The target was HPr, a phosphocarrier protein from Bacillota that relays phosphate during bacterial sugar uptake. The site lay mainly on its helices and extended into the neighbouring loops.

Target sequence: MEKVFTIKNPAGLHARPATLLVQKASSFPGEITLVKGDKTVNAKSIMGVMSLGIRQGDQVTVVTSGEKEEEALNAIGEILESVLE

The starting design was a helical minibinder of 73 residues: SRERLERRAVRAFRRLVRARRARRGGRAANPEAELDQSILAVFDRYDDEVERLPHAELLRILRAMERAYRELQ

Computed backbone of the complex, before any changes:
């Protein structure tokens, strides 16, 4: 499955939301990747996620496959679209 | 001062990896997972300091830990 999310957090995907995303992605058995522009990274990798440099207004495609792919898509999307303090 | 966070993070990272390997009795079956989980544990330990870093400095620290991990292989 895949869906495009627009980042709403004014600070972008900084360290705390990036850590939450990686931890959540790691709780799912399937594959989860993030795509921004021409970059593709494993959502279960903190190095990968931070290297994307996700900022407010960026469009990020989440691609999930395997067991619980729909649940994974929804969970990661919620983090990407959340406005965290 | 602020320069010390990179050195502290890398030192904590090395100690964490070595301690996990000692408890397990050897190297991890999945090195990529070990690297990522060890980075996340260091970020948790220094949560507030990491959150205040500019993105570029945080990436520099992440890459320093990755280099340290390769040296531990």

However plausible they appear, the structures and binding effects described here were all computed, and none was measured.

In the starting model, binder helix 2 set D36 against target S45, placed I39, L40 and F43 around target I46, and reached target T19 through L40. On helix 3, D47 and D48 formed salt bridges with target R16, while E51 lay against target H14 and R16. Helix 4 covered target M47 and M50 with H55, L58, L59, L62 and E66. Each variant was made from the best design so far and compared with it, and every edit was to the binder.

With L62M in the binder, affinity for the target was predicted to rise. Leucine at this helix 4 position had rested on target M47 and M50. Methionine kept both and also reached target I46, while binder D36 gained a hydrogen bond to the backbone of target M47. A longer, unbranched side chain probably followed this hydrophobic surface more closely. The edit was carried forward.

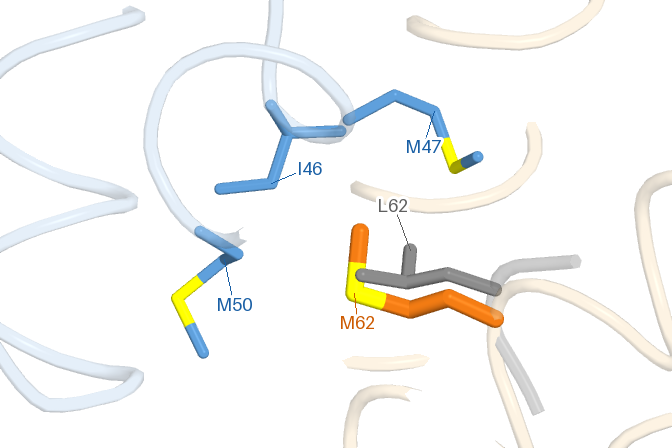
L62M is shown with the old side chain in gray, the new one in orange, and target I46, M47 and M50 in blue. Each close-up shows one of several predicted models, with close polar atoms joined by dashes; the text goes by what most predictions agree on, which may be fewer bonds.

H55K seemed to hurt predicted binding severely. The histidine, on helix 4, had made a hydrogen bond to the backbone of target M50 and lain against M50 and G53. With lysine, the binder could not be placed reliably. Lysine can also donate hydrogen bonds, but its flexible, charged chain was probably a poor substitute for a compact ring that bonded and packed at once. H55 was retained.

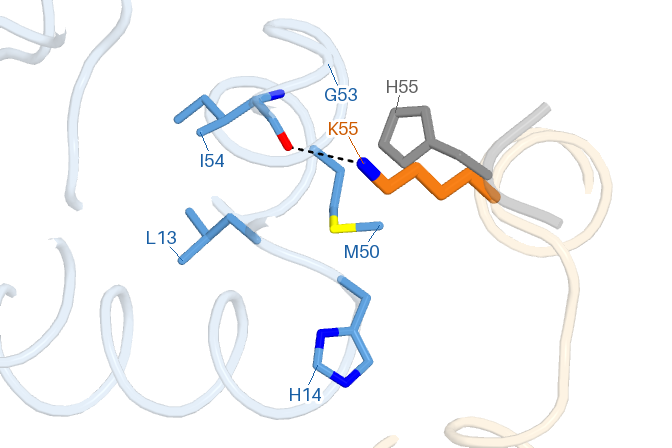
H55K is shown with target L13, H14, M50, G53 and I54.

Predicted affinity after L40T+D47S stood far below that of the best design so far. Binder L40 had covered target T19 and I46, and binder D47 had paired with target R16. The variant had no dependable pose. One edit shortened a hydrophobic side chain and the other removed a charge, so either or both could have been responsible. Neither was kept.

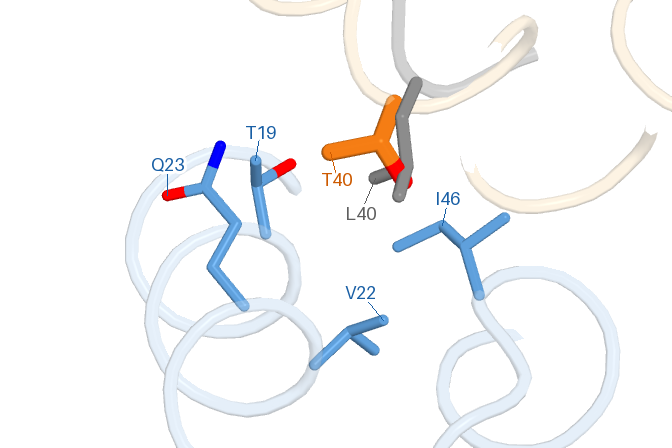
The L40T edit is shown with target T19, V22, Q23 and I46.

When the binder carried F43E, its computed affinity fell. The phenylalanine on helix 2 had leaned on target I46, whereas glutamate found no lasting partner, and the binder sat differently on the target. A carboxylate is costly to remove from water and was probably ill suited to this nonpolar patch. The edit was dropped.

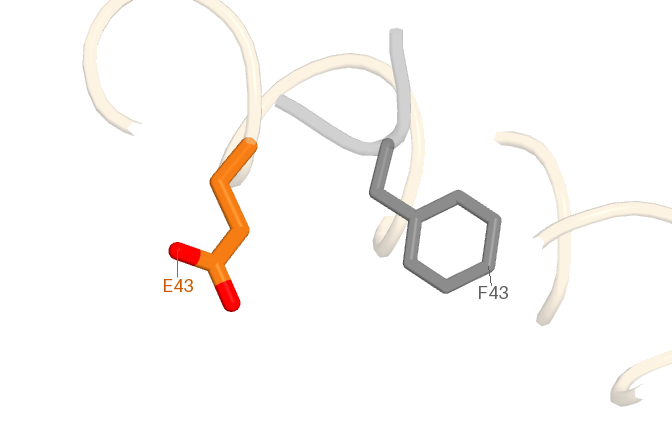
F43E is shown with the earlier binder laid onto the variant's pose and no target residue near enough to be drawn.

D36N seemed to help binding in the prediction. The aspartate on helix 2 had touched target S45 and I46, with hydrogen bonds to S45 and to the backbone of I46 and M47. Asparagine stayed against S45 and bonded to the backbone of target K44 and I46. An amide can donate as well as accept hydrogen bonds, which may have matched this stretch of backbone better than a carboxylate that only accepts them. D36N joined L62M in the best design so far.

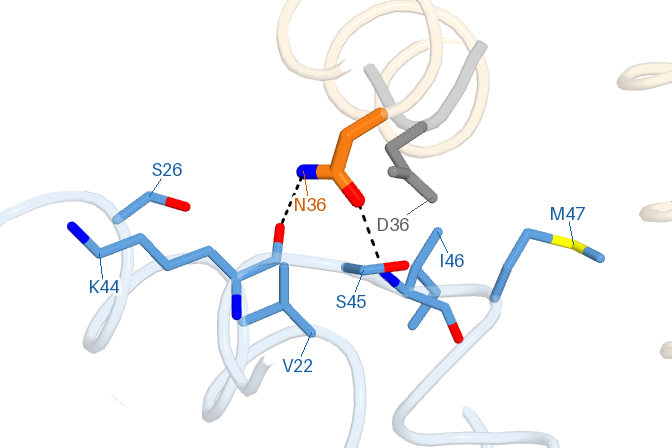
D36N is shown among target residues including K44, S45, I46 and M47.

After N36H+D47S, modelled affinity stood far below that of the best design so far. The edits removed both the amide that bonded to the backbone of target K44 and I46 and the charge that paired with target R16, and no trustworthy complex emerged. D47S had now appeared in two large losses, but never alone, so its share of the blame remained unknown. Both edits were discarded.

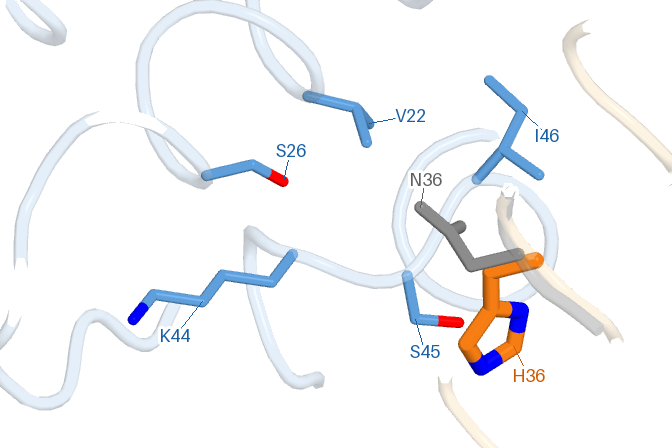
The N36H edit is shown with target V22, S26, K44, S45 and I46.

With E66K, affinity was predicted to hold steady. The glutamate on helix 4 had only grazed target M47. Lysine settled against that methionine, while binder N36 lost its contact with target S45. Since reversing the charge made so little difference, charge at position 66 was probably unimportant to the interface. E66 stayed.

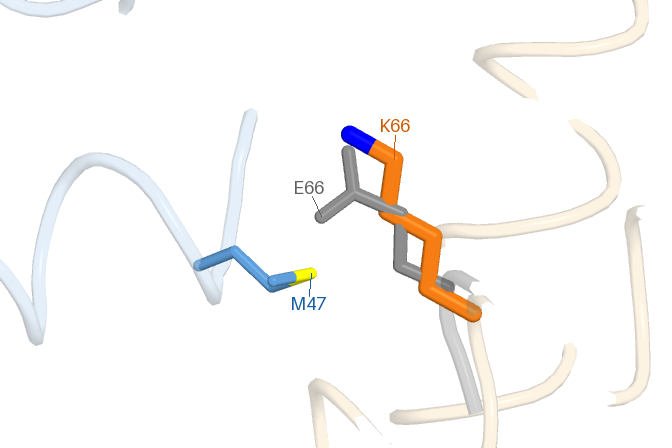
E66K is shown beside target M47.

N36E appeared to weaken modelled binding. Glutamate kept the packing against target S45 and the bond to the I46 backbone, but exchanged the bond to the K44 backbone for one to S45. Binder H55 also gained contact with target G53. Like the original aspartate, glutamate lacked a side-chain donor and missed K44, which supported the idea that the amide was useful here. N36 was kept.

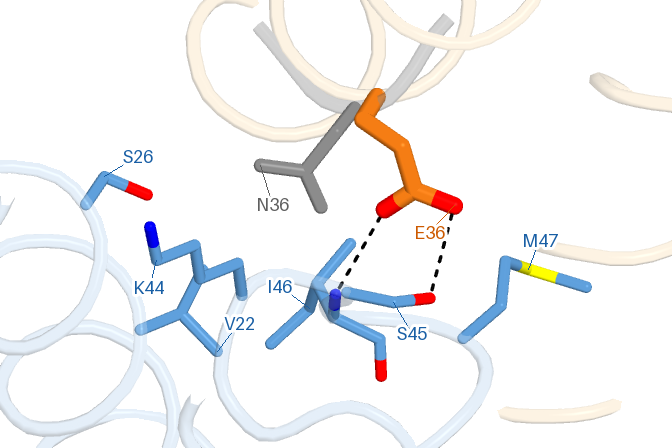
N36E is shown among target residues including K44, S45, I46 and M47.

Computed affinity after D47E stood about level with that of the best design so far. The aspartate on helix 3 had formed a salt bridge with target R16, which the longer glutamate scarcely touched. Binder D48 also lost its bridge to R16 and binder F43 left target I46, while binder L59 gained contact with target S51. These particular salt bridges thus seemed dispensable, at least while the acidic groups remained. The edit was not adopted.

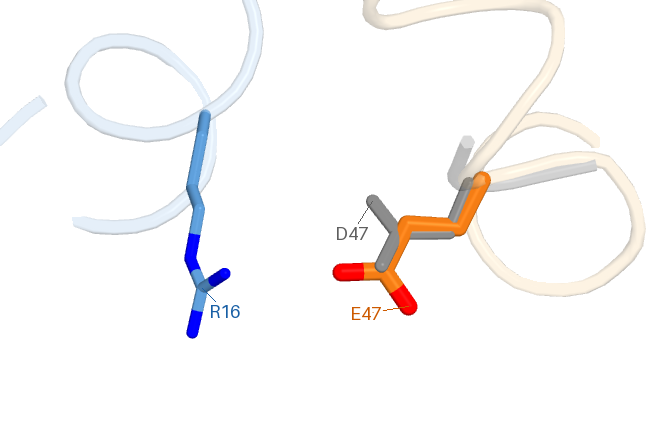
D47E is shown beside target R16.

Once the binder carried E51Y+E66F, its predicted affinity fell. Binder E51 had lain against target H14 and R16, with hydrogen bonds to H14 and the R16 backbone. Tyrosine instead contacted target A15, R16 and T19 and bonded to T19. F66 rested on target M47, and binder F43 lost touch with target I46. The new aromatic packing may not have repaid the lost interactions, although the two edits could not be judged separately. Both were set aside.

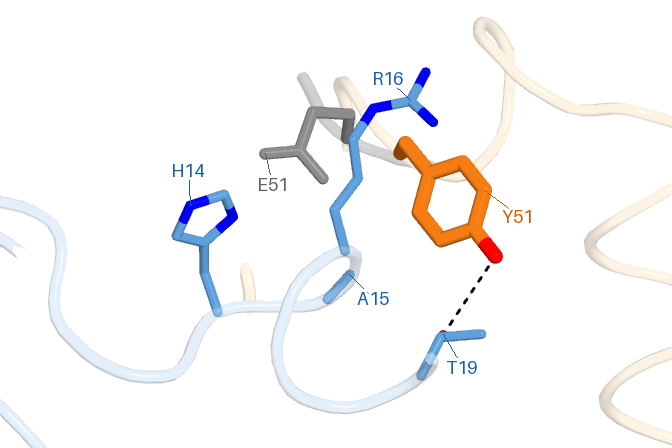
The E51Y edit is shown with target H14, A15, R16 and T19.

E32N seemed not to matter for predicted binding. The glutamate on helix 2 had merely brushed target N42, and asparagine made no persistent contact. Binder N36 also slipped away from target S45. Position 32 apparently lay at the rim of the interface, with little to lose in this design. E32 remained.

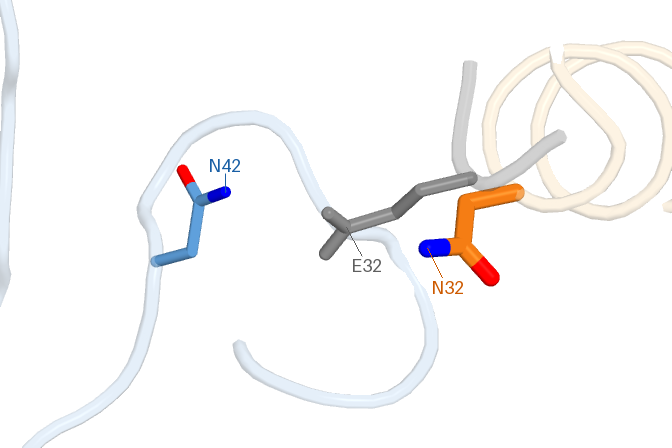
E32N is shown beside target N42.

Affinity after N36Y was predicted to stand far below that of the best design so far. Asparagine had fitted closely against target K44, S45 and I46, and with tyrosine no convincing bound arrangement was found. The large ring probably could not fit where the small amide had reached the backbone. The edit was rejected.

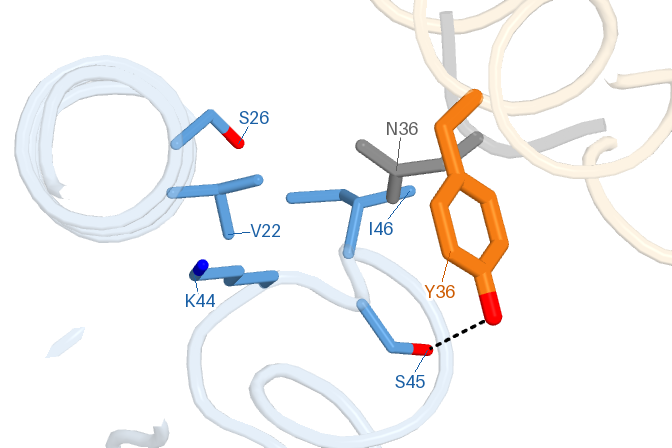
N36Y is shown with target V22, S26, K44, S45 and I46.

With D47L in place, modelled affinity fell. Leucine lay against target A15 and R16 but could not form the salt bridge. Binder E51 took up a bridge to R16 while losing its bond to that residue's backbone. Elsewhere, binder H55 gained target G53 and binder N36 lost target S45. Set beside the tolerated D47E, this suggested that a negative charge at position 47 mattered more than an exact pairing with the arginine. D47 was retained.

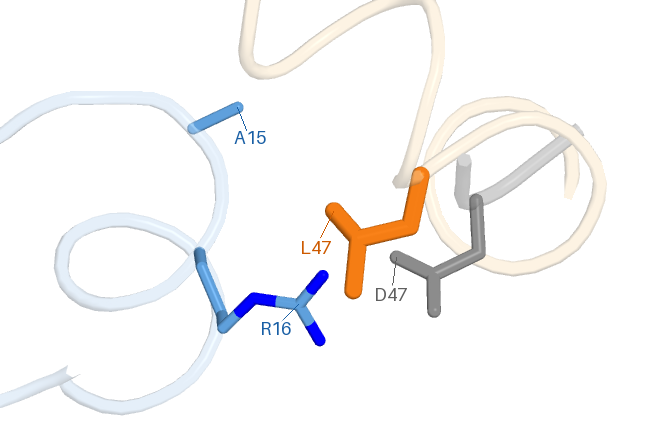
D47L is shown with target A15 and R16.

N36M+I39T seemed to do great harm to computed binding. Binder N36 had bonded to the target backbone, and I39, one helical turn away, had covered target I46 and M47. The variant gave no reliable pose. Methionine lacked the amide, and threonine offered a smaller, more polar surface, so both were plausible causes. Neither edit went forward.

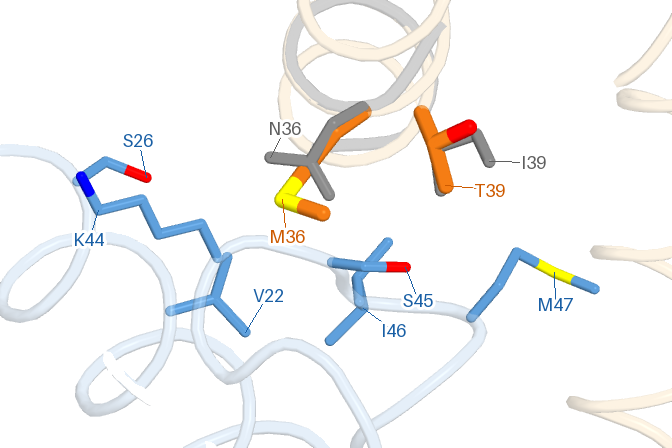
N36M+I39T is shown with the variant laid onto the earlier design's pose, near target K44, S45, I46 and M47.

Predicted affinity after L40P stood far below that of the best design so far. Leucine had spanned target T19, V22 and I46, whereas proline touched only T19. Binder I39 also lost target M47, binder F43 lost target I46, and binder D48 lost its salt bridge with target R16. Proline lacks the backbone hydrogen that a helix needs for its regular bonding, so it may have distorted helix 2 as well as shrinking the contact surface. The edit was discarded.

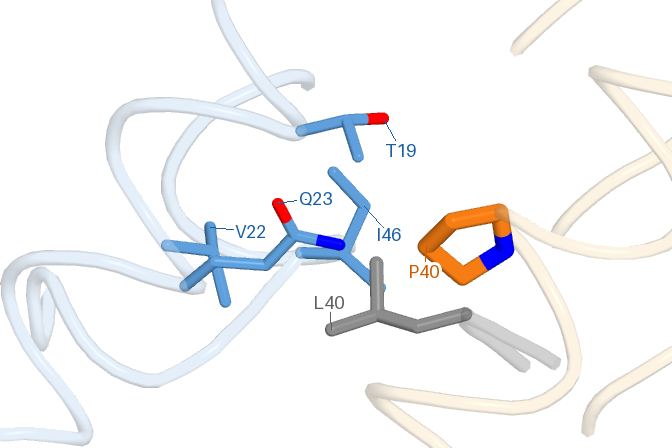
L40P is shown with target T19, V22, Q23 and I46.

When the binder carried V50I, its predicted affinity rose. Valine and isoleucine at this helix 3 position both made only glancing contact with target A15, and the sole change elsewhere was that binder N36 no longer rested on target S45. The contacts did not explain the gain. V50I was carried forward with L62M and D36N.

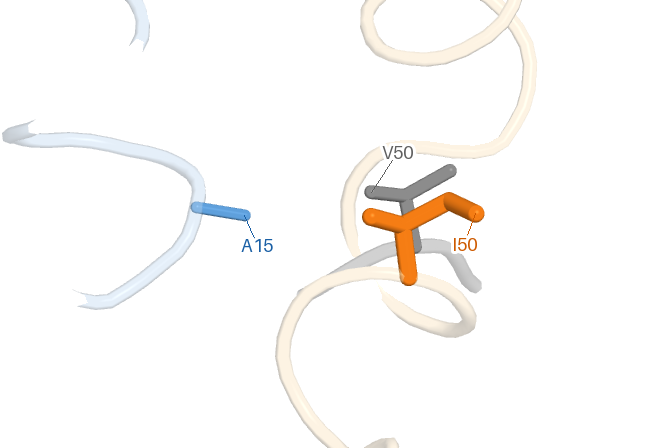
V50I is shown beside target A15.

A12E+L40Y appeared to help modelled binding. Position 12, on helix 1, had no stable contact with the target before or after. At position 40, leucine had touched target T19 and I46 in the preceding model, and tyrosine extended that coverage to V22 and Q23. Binder E32 gained a hydrogen bond to target N42 and contact with target S45, and binder N36 settled against target I46. In exchange, binder F43 left I46, while target R16 lost its salt bridge with D48 and its packing with E51. The broad ring lying along the target helix offered a likely explanation, but no variant isolated it, and A12E might have acted through the binder's fold or charge. Both edits were kept.

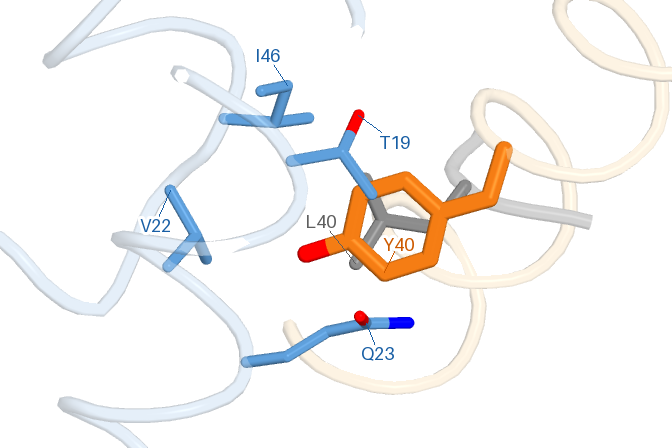
The L40Y edit is shown with target T19, V22, Q23 and I46.

Computed affinity after E66D stood about level with that of the best design so far. Both glutamate and the shorter aspartate lay against target M47. Together with E66K, this suggested that the position tolerated changes in both length and charge. The edit was not taken up.

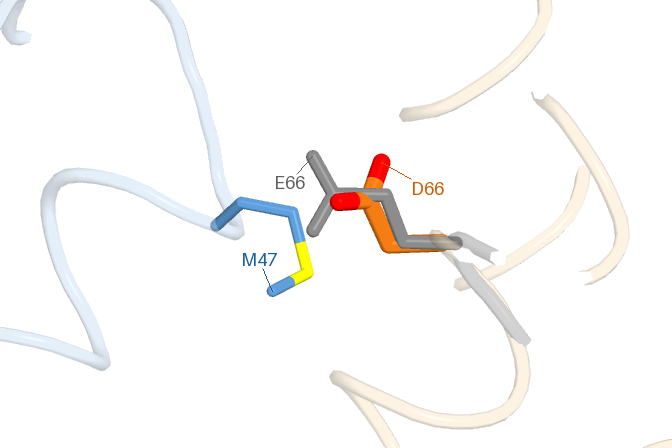
E66D is shown beside target M47.

The best design overall carried A12E+D36N+L40Y+V50I+L62M. It was predicted to bind far better than the starting design, and its interface was modelled with confidence.

Final sequence: SRERLERRAVREFRRLVRARRARRGGRAANPEAELNQSIYAVFDRYDDEIERLPHAELLRIMRAMERAYRELQ

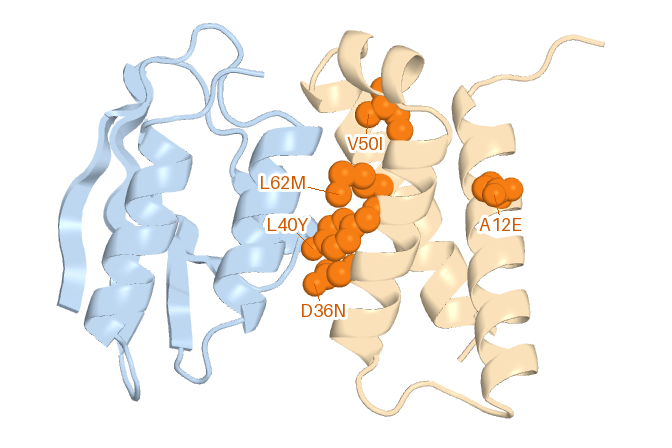
The whole final complex is shown with the target in pale blue, the binder in pale orange, and the side chains that differ from the start as orange spheres.

Taken together, the predictions favored a binder that covered the hydrophobic patch of target I46, M47 and M50 with nonpolar side chains. Binder I39, L58, L59 and M62 did this, with methionine preferred to leucine at position 62. Position 40 appeared to suit a large side chain compatible with a helix, and tyrosine, introduced together with A12E, reached across target T19, V22, Q23 and I46. Phenylalanine, which ended against target A15, was preferred to glutamate at position 43. Isoleucine was preferred to valine at position 50, for no evident reason.

Around that patch, the predictions favored specific polar groups: a small amide at binder position 36 for the backbone of target K44 and I46, histidine at 55 for the backbone of target M50, and an acidic residue at 47 near target R16. Binder positions 32 and 66 tolerated the single edits tried. The changes to avoid, by these predictions, were an acid or a bulky ring at 36, proline at 40, a negative charge at 43, leucine at 47 and lysine at 55. Threonine at 39 or 40, serine at 47 and tyrosine at 51 were also suspect, although each was seen only alongside another edit.